# Mutating a helical minibinder against RecU

The target is the Holliday junction resolvase RecU from an unclassified Mycoplasma: MWVWKKRLNSGLWWELIINQTIRLYQDQKVALIHKLALETKIFKTERAKPFKRVTNALIFARSRADYYGLFQGRFIAFEAKSTIKNSWAVNQIKPHQLKYLLEVEQLGGISFCLVAFLTQTRFFVVPMTFLRQNRQSVYSLVQIEKVACETSLRYPGYLDLLSCVKKLTWHSSD

The starting design is a 63-residue minibinder: SLEEKVKELLDEAQKYIRENADKTSDELVARFWDIKVKFAQNPKKFEETIKELEELLEELKKQ

In the starting model, two binder helices lay across the site. The first ran from the target's Tyr155 to Thr119, Gln120 and Thr121. The second covered a helical patch of the target around Trp4, Arg7 and Trp13, reaching on to Leu153 and Pro156.

All structures and binding changes here come from a prediction model, not from measurements. Each mutant was compared with the parent sequence, meaning the best design up to that point.

## 1. Glu27Trp + Gln41Leu

The binder's Glu27 rested against the target's Trp4, while Gln41 grazed Leu16 and Gln20. The predicted effect was negative. Trp27 kept Trp4 and added Met1, but the binder's Ala21 left Thr119 and Gln120, so a gain at one edge may have cost packing at another.

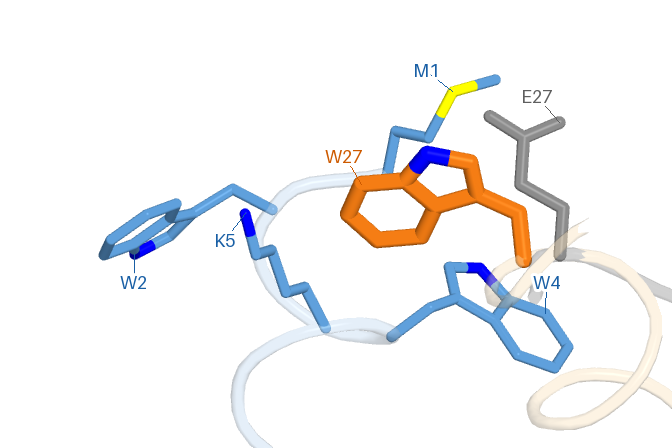
Glu27Trp beside the target's Met1 and Trp4, with the old side chain gray, the new one orange and target residues blue. These views use one predicted model apiece and draw its polar contacts as dashes; the text counts only contacts that most of the models share.

## 2. Lys7Val + Gln14Lys

In the first helix, Lys7 lay against the target's Tyr155 and Gln14 against Thr121. This mutant came out far behind in the prediction, with no reliable pose. Valine's short reach or the added charge at 14 could be responsible.

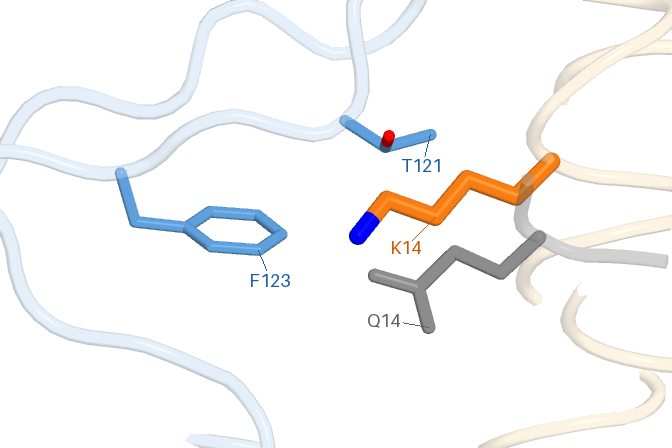
Gln14Lys with the target's Thr121 and Phe123.

## 3. Arg18Ser + Pro43Val

Arg18 touched the target's Gln120 and hydrogen-bonded to Thr121's side chain and backbone. Pro43, in a binder loop, met Pro156. Replacing both was predicted to be severely damaging, and the binder could not be placed confidently. Serine is probably too short to make arginine's bonds.

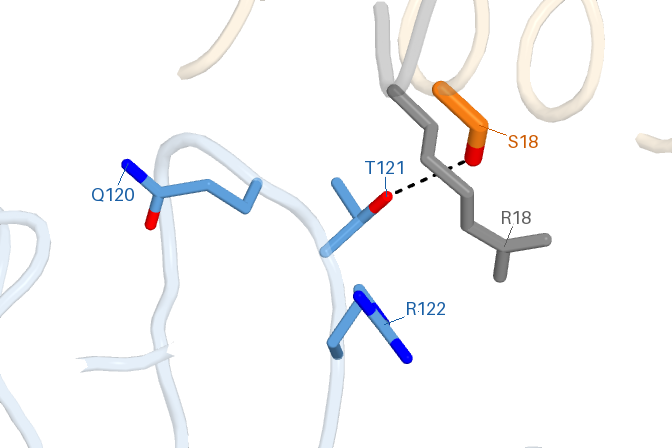
Arg18Ser near the target's Gln120, Thr121 and Arg122.

## 4. Arg18Leu + Glu27Val

These mutations replaced the arginine bonded to the target's Thr121 and the glutamate beside Trp4. They were predicted to impair binding greatly, leaving the pose uncertain. Leucine's side chain cannot form hydrogen bonds, though Val27 may share the blame.

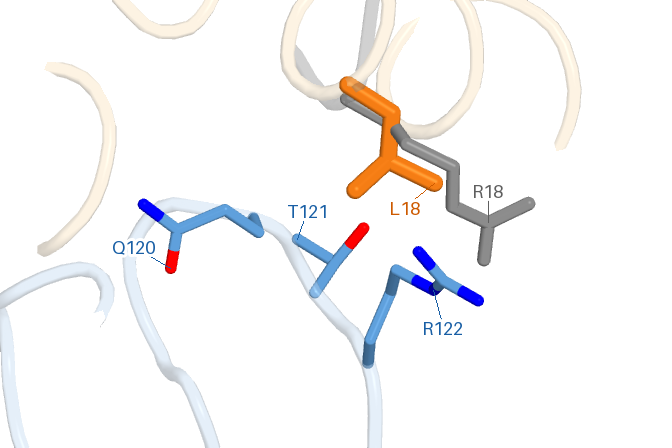
Arg18Leu overlaid on the parent pose, by the target's Gln120 and Thr121.

## 5. Leu10Trp + Asp34Phe

Leu10 packed against the target's Tyr155. Asp34, in the second helix, formed a salt bridge with Arg7 and a hydrogen bond with Trp13. The predicted effect was strongly negative. Trp10 reached Leu153, Pro156 and Gly157 instead, and Phe34 sat against Trp4 and Trp13. Aromatic packing apparently could not make up for the lost polar bonds and other contacts.

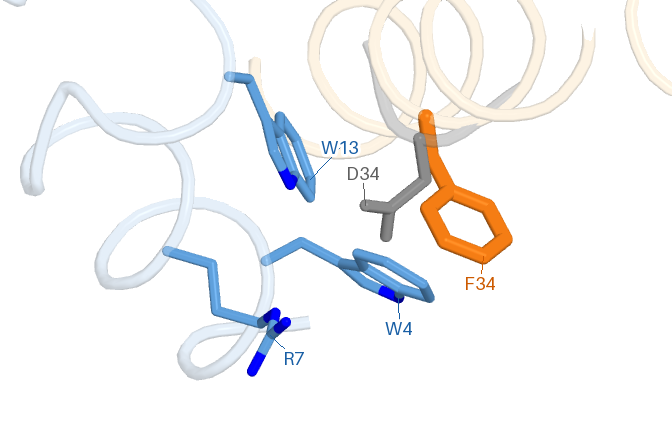
Asp34Phe among the target's Trp4, Arg7 and Trp13.

## 6. Gln14His + Asp26Ser

Gln14 contacted the target's Thr121, and Asp26 contacted Trp4. The prediction put this mutant far behind. Without a dependable pose, the cause remained unclear.

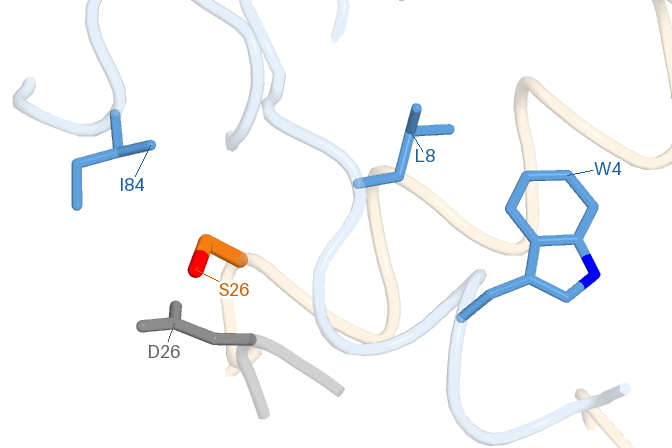
Asp26Ser near the target's Trp4, Leu8 and Ile84.

## 7. Lys7Pro + Ile17Gln

Lys7 leaned on the target's Tyr155, whereas the binder's Ile17 only brushed Thr119 and Thr121. The pair was predicted to be highly damaging, and no trustworthy complex emerged. Proline lacks the backbone hydrogen a helix needs, so the binder's own fold may have suffered.

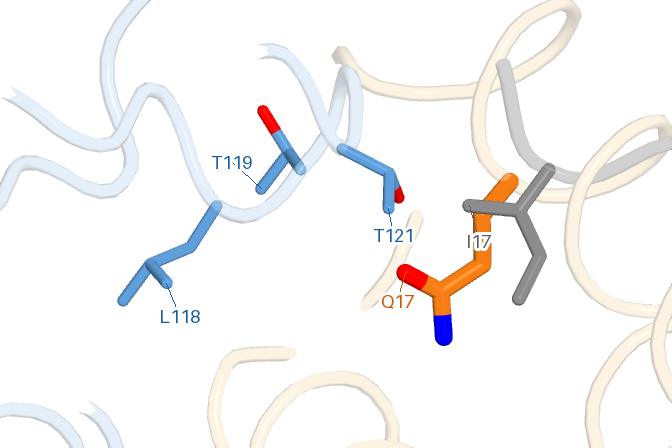
Ile17Gln beside the target's Leu118, Thr119 and Thr121.

## 8. Phe32Tyr + Phe39His

In the second helix, Phe32 hardly reached the target's Thr121, and Phe39 packed against Tyr155 and Pro156. This mutant was predicted to improve binding and became the parent sequence. Tyr32 remained peripheral, while His39 both packed against Tyr155 and hydrogen-bonded to it. The binder's Lys36 also gained a bond to Pro156's backbone, and Ala40's backbone one to Gln20. A polar ring plausibly suits tyrosine, although His39 was never tested alone.

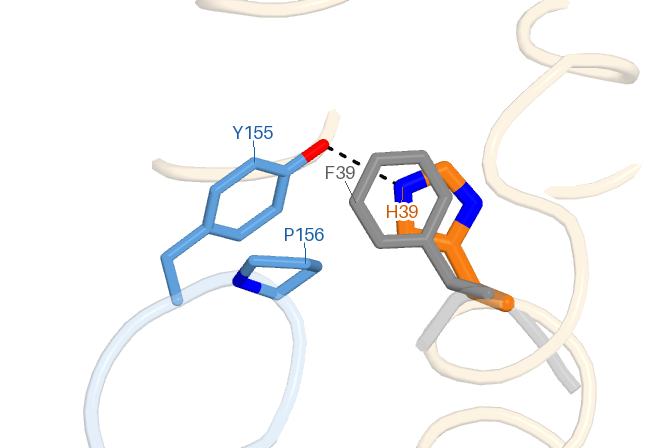
Phe39His with the target's Tyr155 and Pro156.

## 9. Ala30Val + Trp33Thr

Ala30 sat against the target's Trp4 and Trp13. Trp33 nestled among Trp13, Leu118, Phe123 and Leu153, hydrogen-bonding to Leu118's backbone. The predicted effect was sharply negative. The binder adopted a different pose, with Val30 against Leu8, Asn9, Ser10 and Trp13. Thr33 kept the backbone bond but packed only on Trp13, suggesting that this hydrophobic pocket needs a large ring.

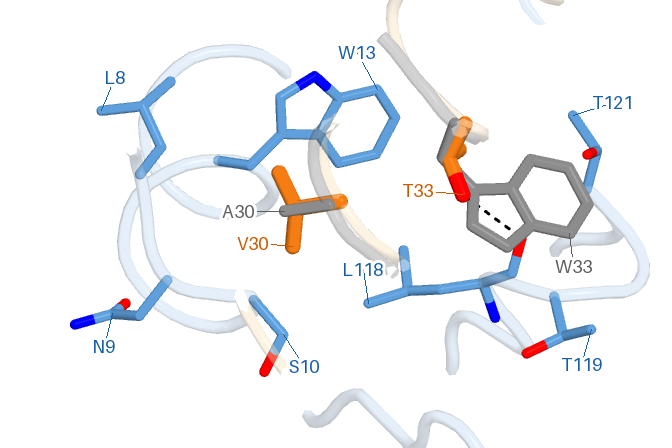
Trp33Thr and Ala30Val, with the binders superimposed, near the target's Leu8, Trp13 and Leu118.

## 10. Ala30Phe + Ala40Met

Ala30 adjoined the target's Trp4 and Trp13, and Ala40 bonded to Gln20 through its backbone. Enlarging both was predicted to impair binding. Phe30 exchanged Trp4 for Ile84, while Met40 packed against Ile17, Gln20 and Gly157 without that bond. The binder's Ala21, Asp26 and Glu27 each lost packing, perhaps because the helices settled differently.

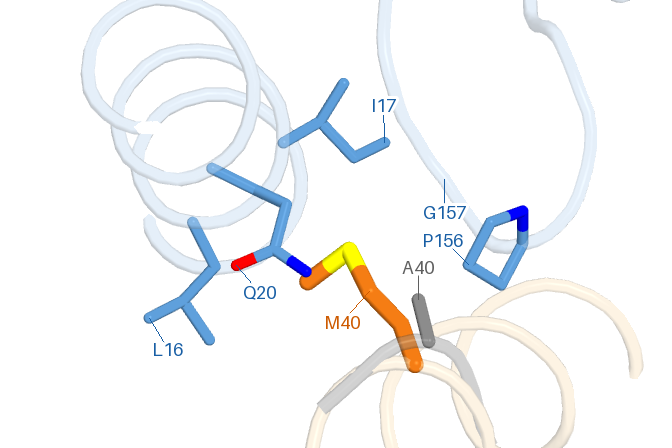
Ala40Met among the target's Ile17, Gln20 and Gly157.

## 11. Glu3Arg + Val6Ala

Near the binder's N-terminus, Glu3 touched and hydrogen-bonded to the target's Tyr155, which Val6 just skimmed. The mutations were predicted to be tolerated, and the parent sequence stayed. Arg3 kept the packing without the bond, and Arg18 lost its bond to Thr121's side chain. Neither bond seemed essential.

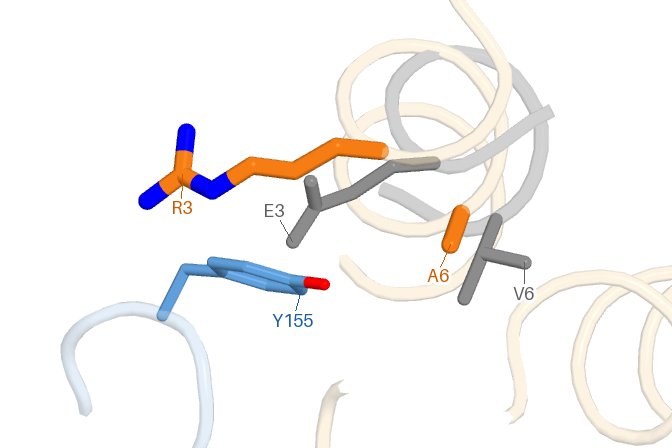
Glu3Arg and Val6Ala beside the target's Tyr155.

## 12. Tyr32Val + Asp34Asn

Tyr32 was in marginal contact with the target's Thr121, while Asp34 bonded to Arg7 and Trp13. This mutant fell far behind in the prediction and had no convincing pose. Asparagine resembles aspartate but lacks its charge, so the salt bridge may matter, as mutant 5 also suggested. Shrinking residue 32 could have contributed.

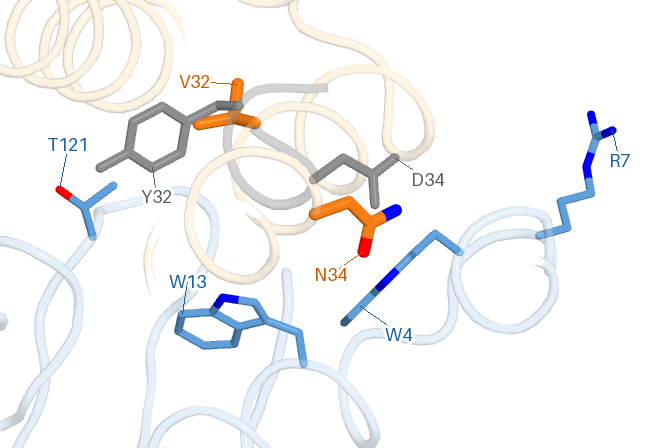
Asp34Asn and Tyr32Val with the target's Arg7, Trp13 and Thr121.

## 13. Lys7Ala + Arg18Lys

Lys7 flanked the target's Tyr155, and Arg18 hydrogen-bonded to Thr121. The prediction was strongly negative, with the binder's placement unresolved. Lysine keeps the charge but lacks arginine's broad hydrogen-bonding group, which may be what counts here. Alanine's shorter reach toward Tyr155 is another candidate.

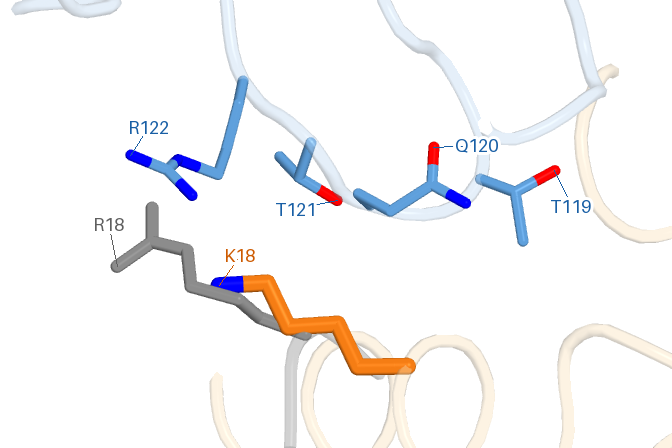
Arg18Lys near the target's Gln120 and Thr121.

## 14. Glu27Phe + Gln41Ser

Glu27 lay on the target's Trp4, with Gln41 at the fringe of Leu16 and Gln20. The mutant came out behind in the prediction. Phe27 still touched Trp4, but the binder's Asp26 no longer did. As in mutant 1, an aromatic residue at 27 brought no evident benefit.

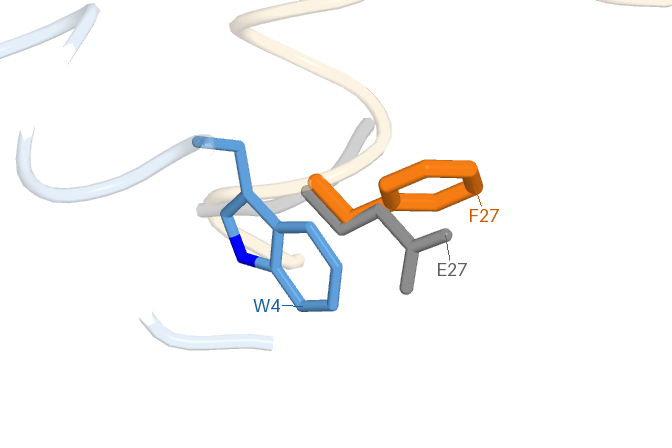
Glu27Phe beside the target's Trp4.

## 15. Gln14Arg + Gln41Arg

Gln14 met the target's Thr121, and Gln41 lightly touched Leu16 and Gln20. The two arginines were predicted to be very damaging, and the pose was unreliable. Every mutant replacing Gln14 fared similarly, hinting that a neutral amide fits there, though each carried a second mutation.

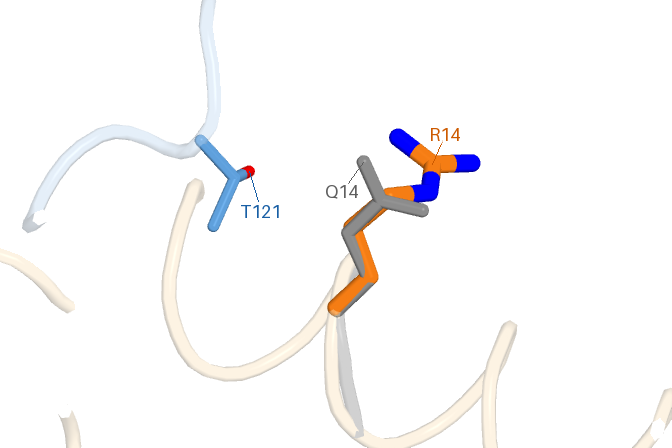
Gln14Arg overlaid on the parent pose, next to the target's Thr121.

## 16. Asp26His + Gln41Asn

Asp26 packed against the target's Trp4 and Leu8, while Gln41 skirted Leu16 and Gln20. The changes were predicted to impair binding severely. His26 kept only Leu8, and Arg18 lost its bond to Thr121's side chain. These modest differences do not explain so large a drop.

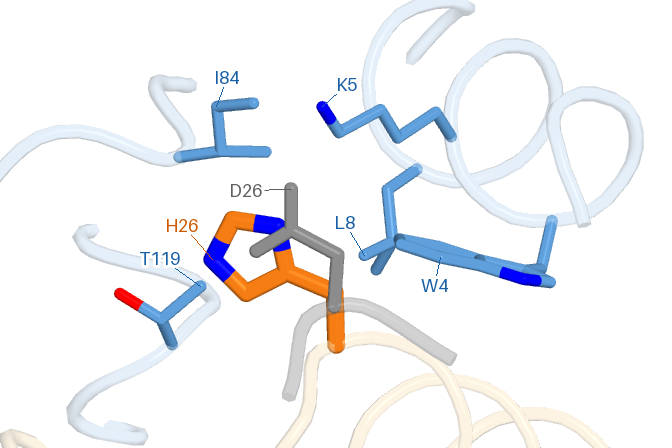
Asp26His near the target's Trp4, Lys5 and Leu8.

## 17. Lys36Tyr + Ala40Met

Lys36 touched the target's Leu153 and bonded to Pro156's backbone, and Ala40's backbone bonded to Gln20. This combination was predicted to be advantageous and became the new parent sequence. Both bonds disappeared, but Tyr36 packed against Leu153 and Gly157, and Met40 against Leu16, Ile17, Gln20, Pro156 and Gly157. Trp33 also gained the target's Ile17 and Thr121. Filling this largely nonpolar region probably helped, although Met40 appeared in mutant 10 too, so its value may depend on its partner.

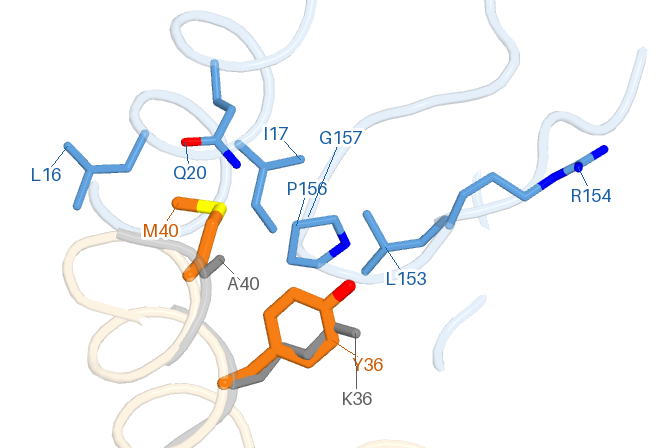
Ala40Met and Lys36Tyr among the target's Leu16, Ile17, Gln20, Leu153 and Pro156.

## 18. Glu27Asp + Val29Glu

Glu27 bordered the target's Trp4, and Val29 pressed against Thr119. The predicted effect was heavily negative, with no credible pose. Burying a charge where valine had packed is a plausible cause, but the shorter Asp27 cannot be excluded.

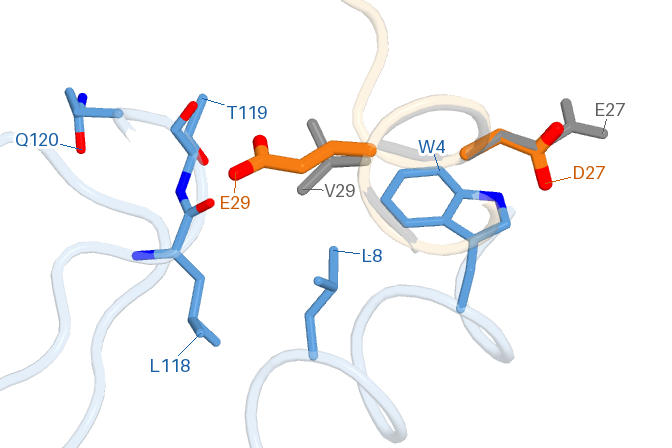
Val29Glu and Glu27Asp overlaid on the parent pose, near the target's Trp4 and Thr119.

## 19. Ala21Ser + Ala30Phe

Ala21 touched the target's Thr119 and Gln120, and Ala30 touched Trp4, Leu8 and Trp13. The mutant came out about level in the prediction, leaving the parent sequence in place. Ser21 preserved alanine's contacts. Phe30 lay against Trp13 and Ile84, while the binder's Asp26 and Glu27 lost their target packing. The new ring may have offset those losses.

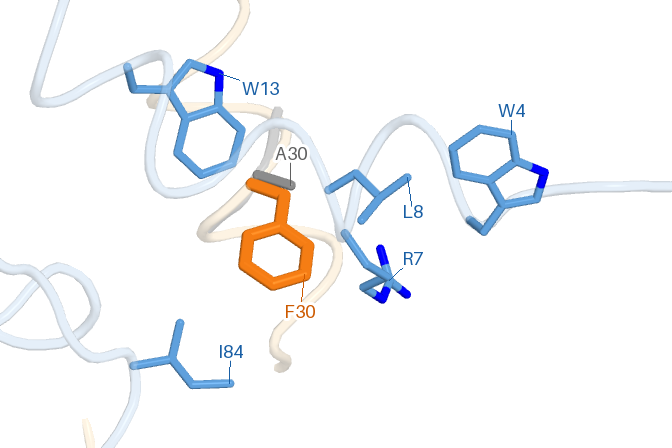
Ala30Phe among the target's Trp4, Trp13 and Ile84.

## What this target wants from a binder

The best design was mutant 17, carrying Phe32Tyr + Lys36Tyr + Phe39His + Ala40Met. It had a confidently modelled interface and was predicted to bind better than the starting design.

Its sequence: SLEEKVKELLDEAQKYIRENADKTSDELVARYWDIYVKHMQNPKKFEETIKELEELLEELKKQ

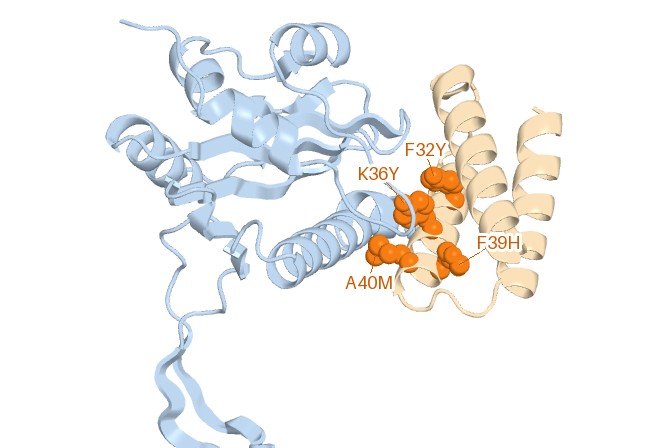
The final complex, with the target pale blue, the binder pale orange and the mutated side chains as orange spheres.

Because mutations came in pairs, preferences at single positions remain inferences. The predictions favored a large aromatic at binder position 33, filling the pocket by the target's Trp13, Leu118 and Phe123. They also favored two polar anchors: Asp34 facing Arg7 and Trp13, and Arg18 facing Thr121.

The predicted gains came with a hydrogen-bonding ring at 39 beside the target's Tyr155, and with bulky, uncharged side chains at 36 and 40 between Leu16 and Gly157. Binder positions 3, 6, 21 and 30 accepted some changes.

The predictions argued for keeping Lys7, Gln14, Asp26 and Glu27, and for avoiding proline within a helix, a charge at 29, a small residue at 33, and even close substitutes for Arg18 or Asp34.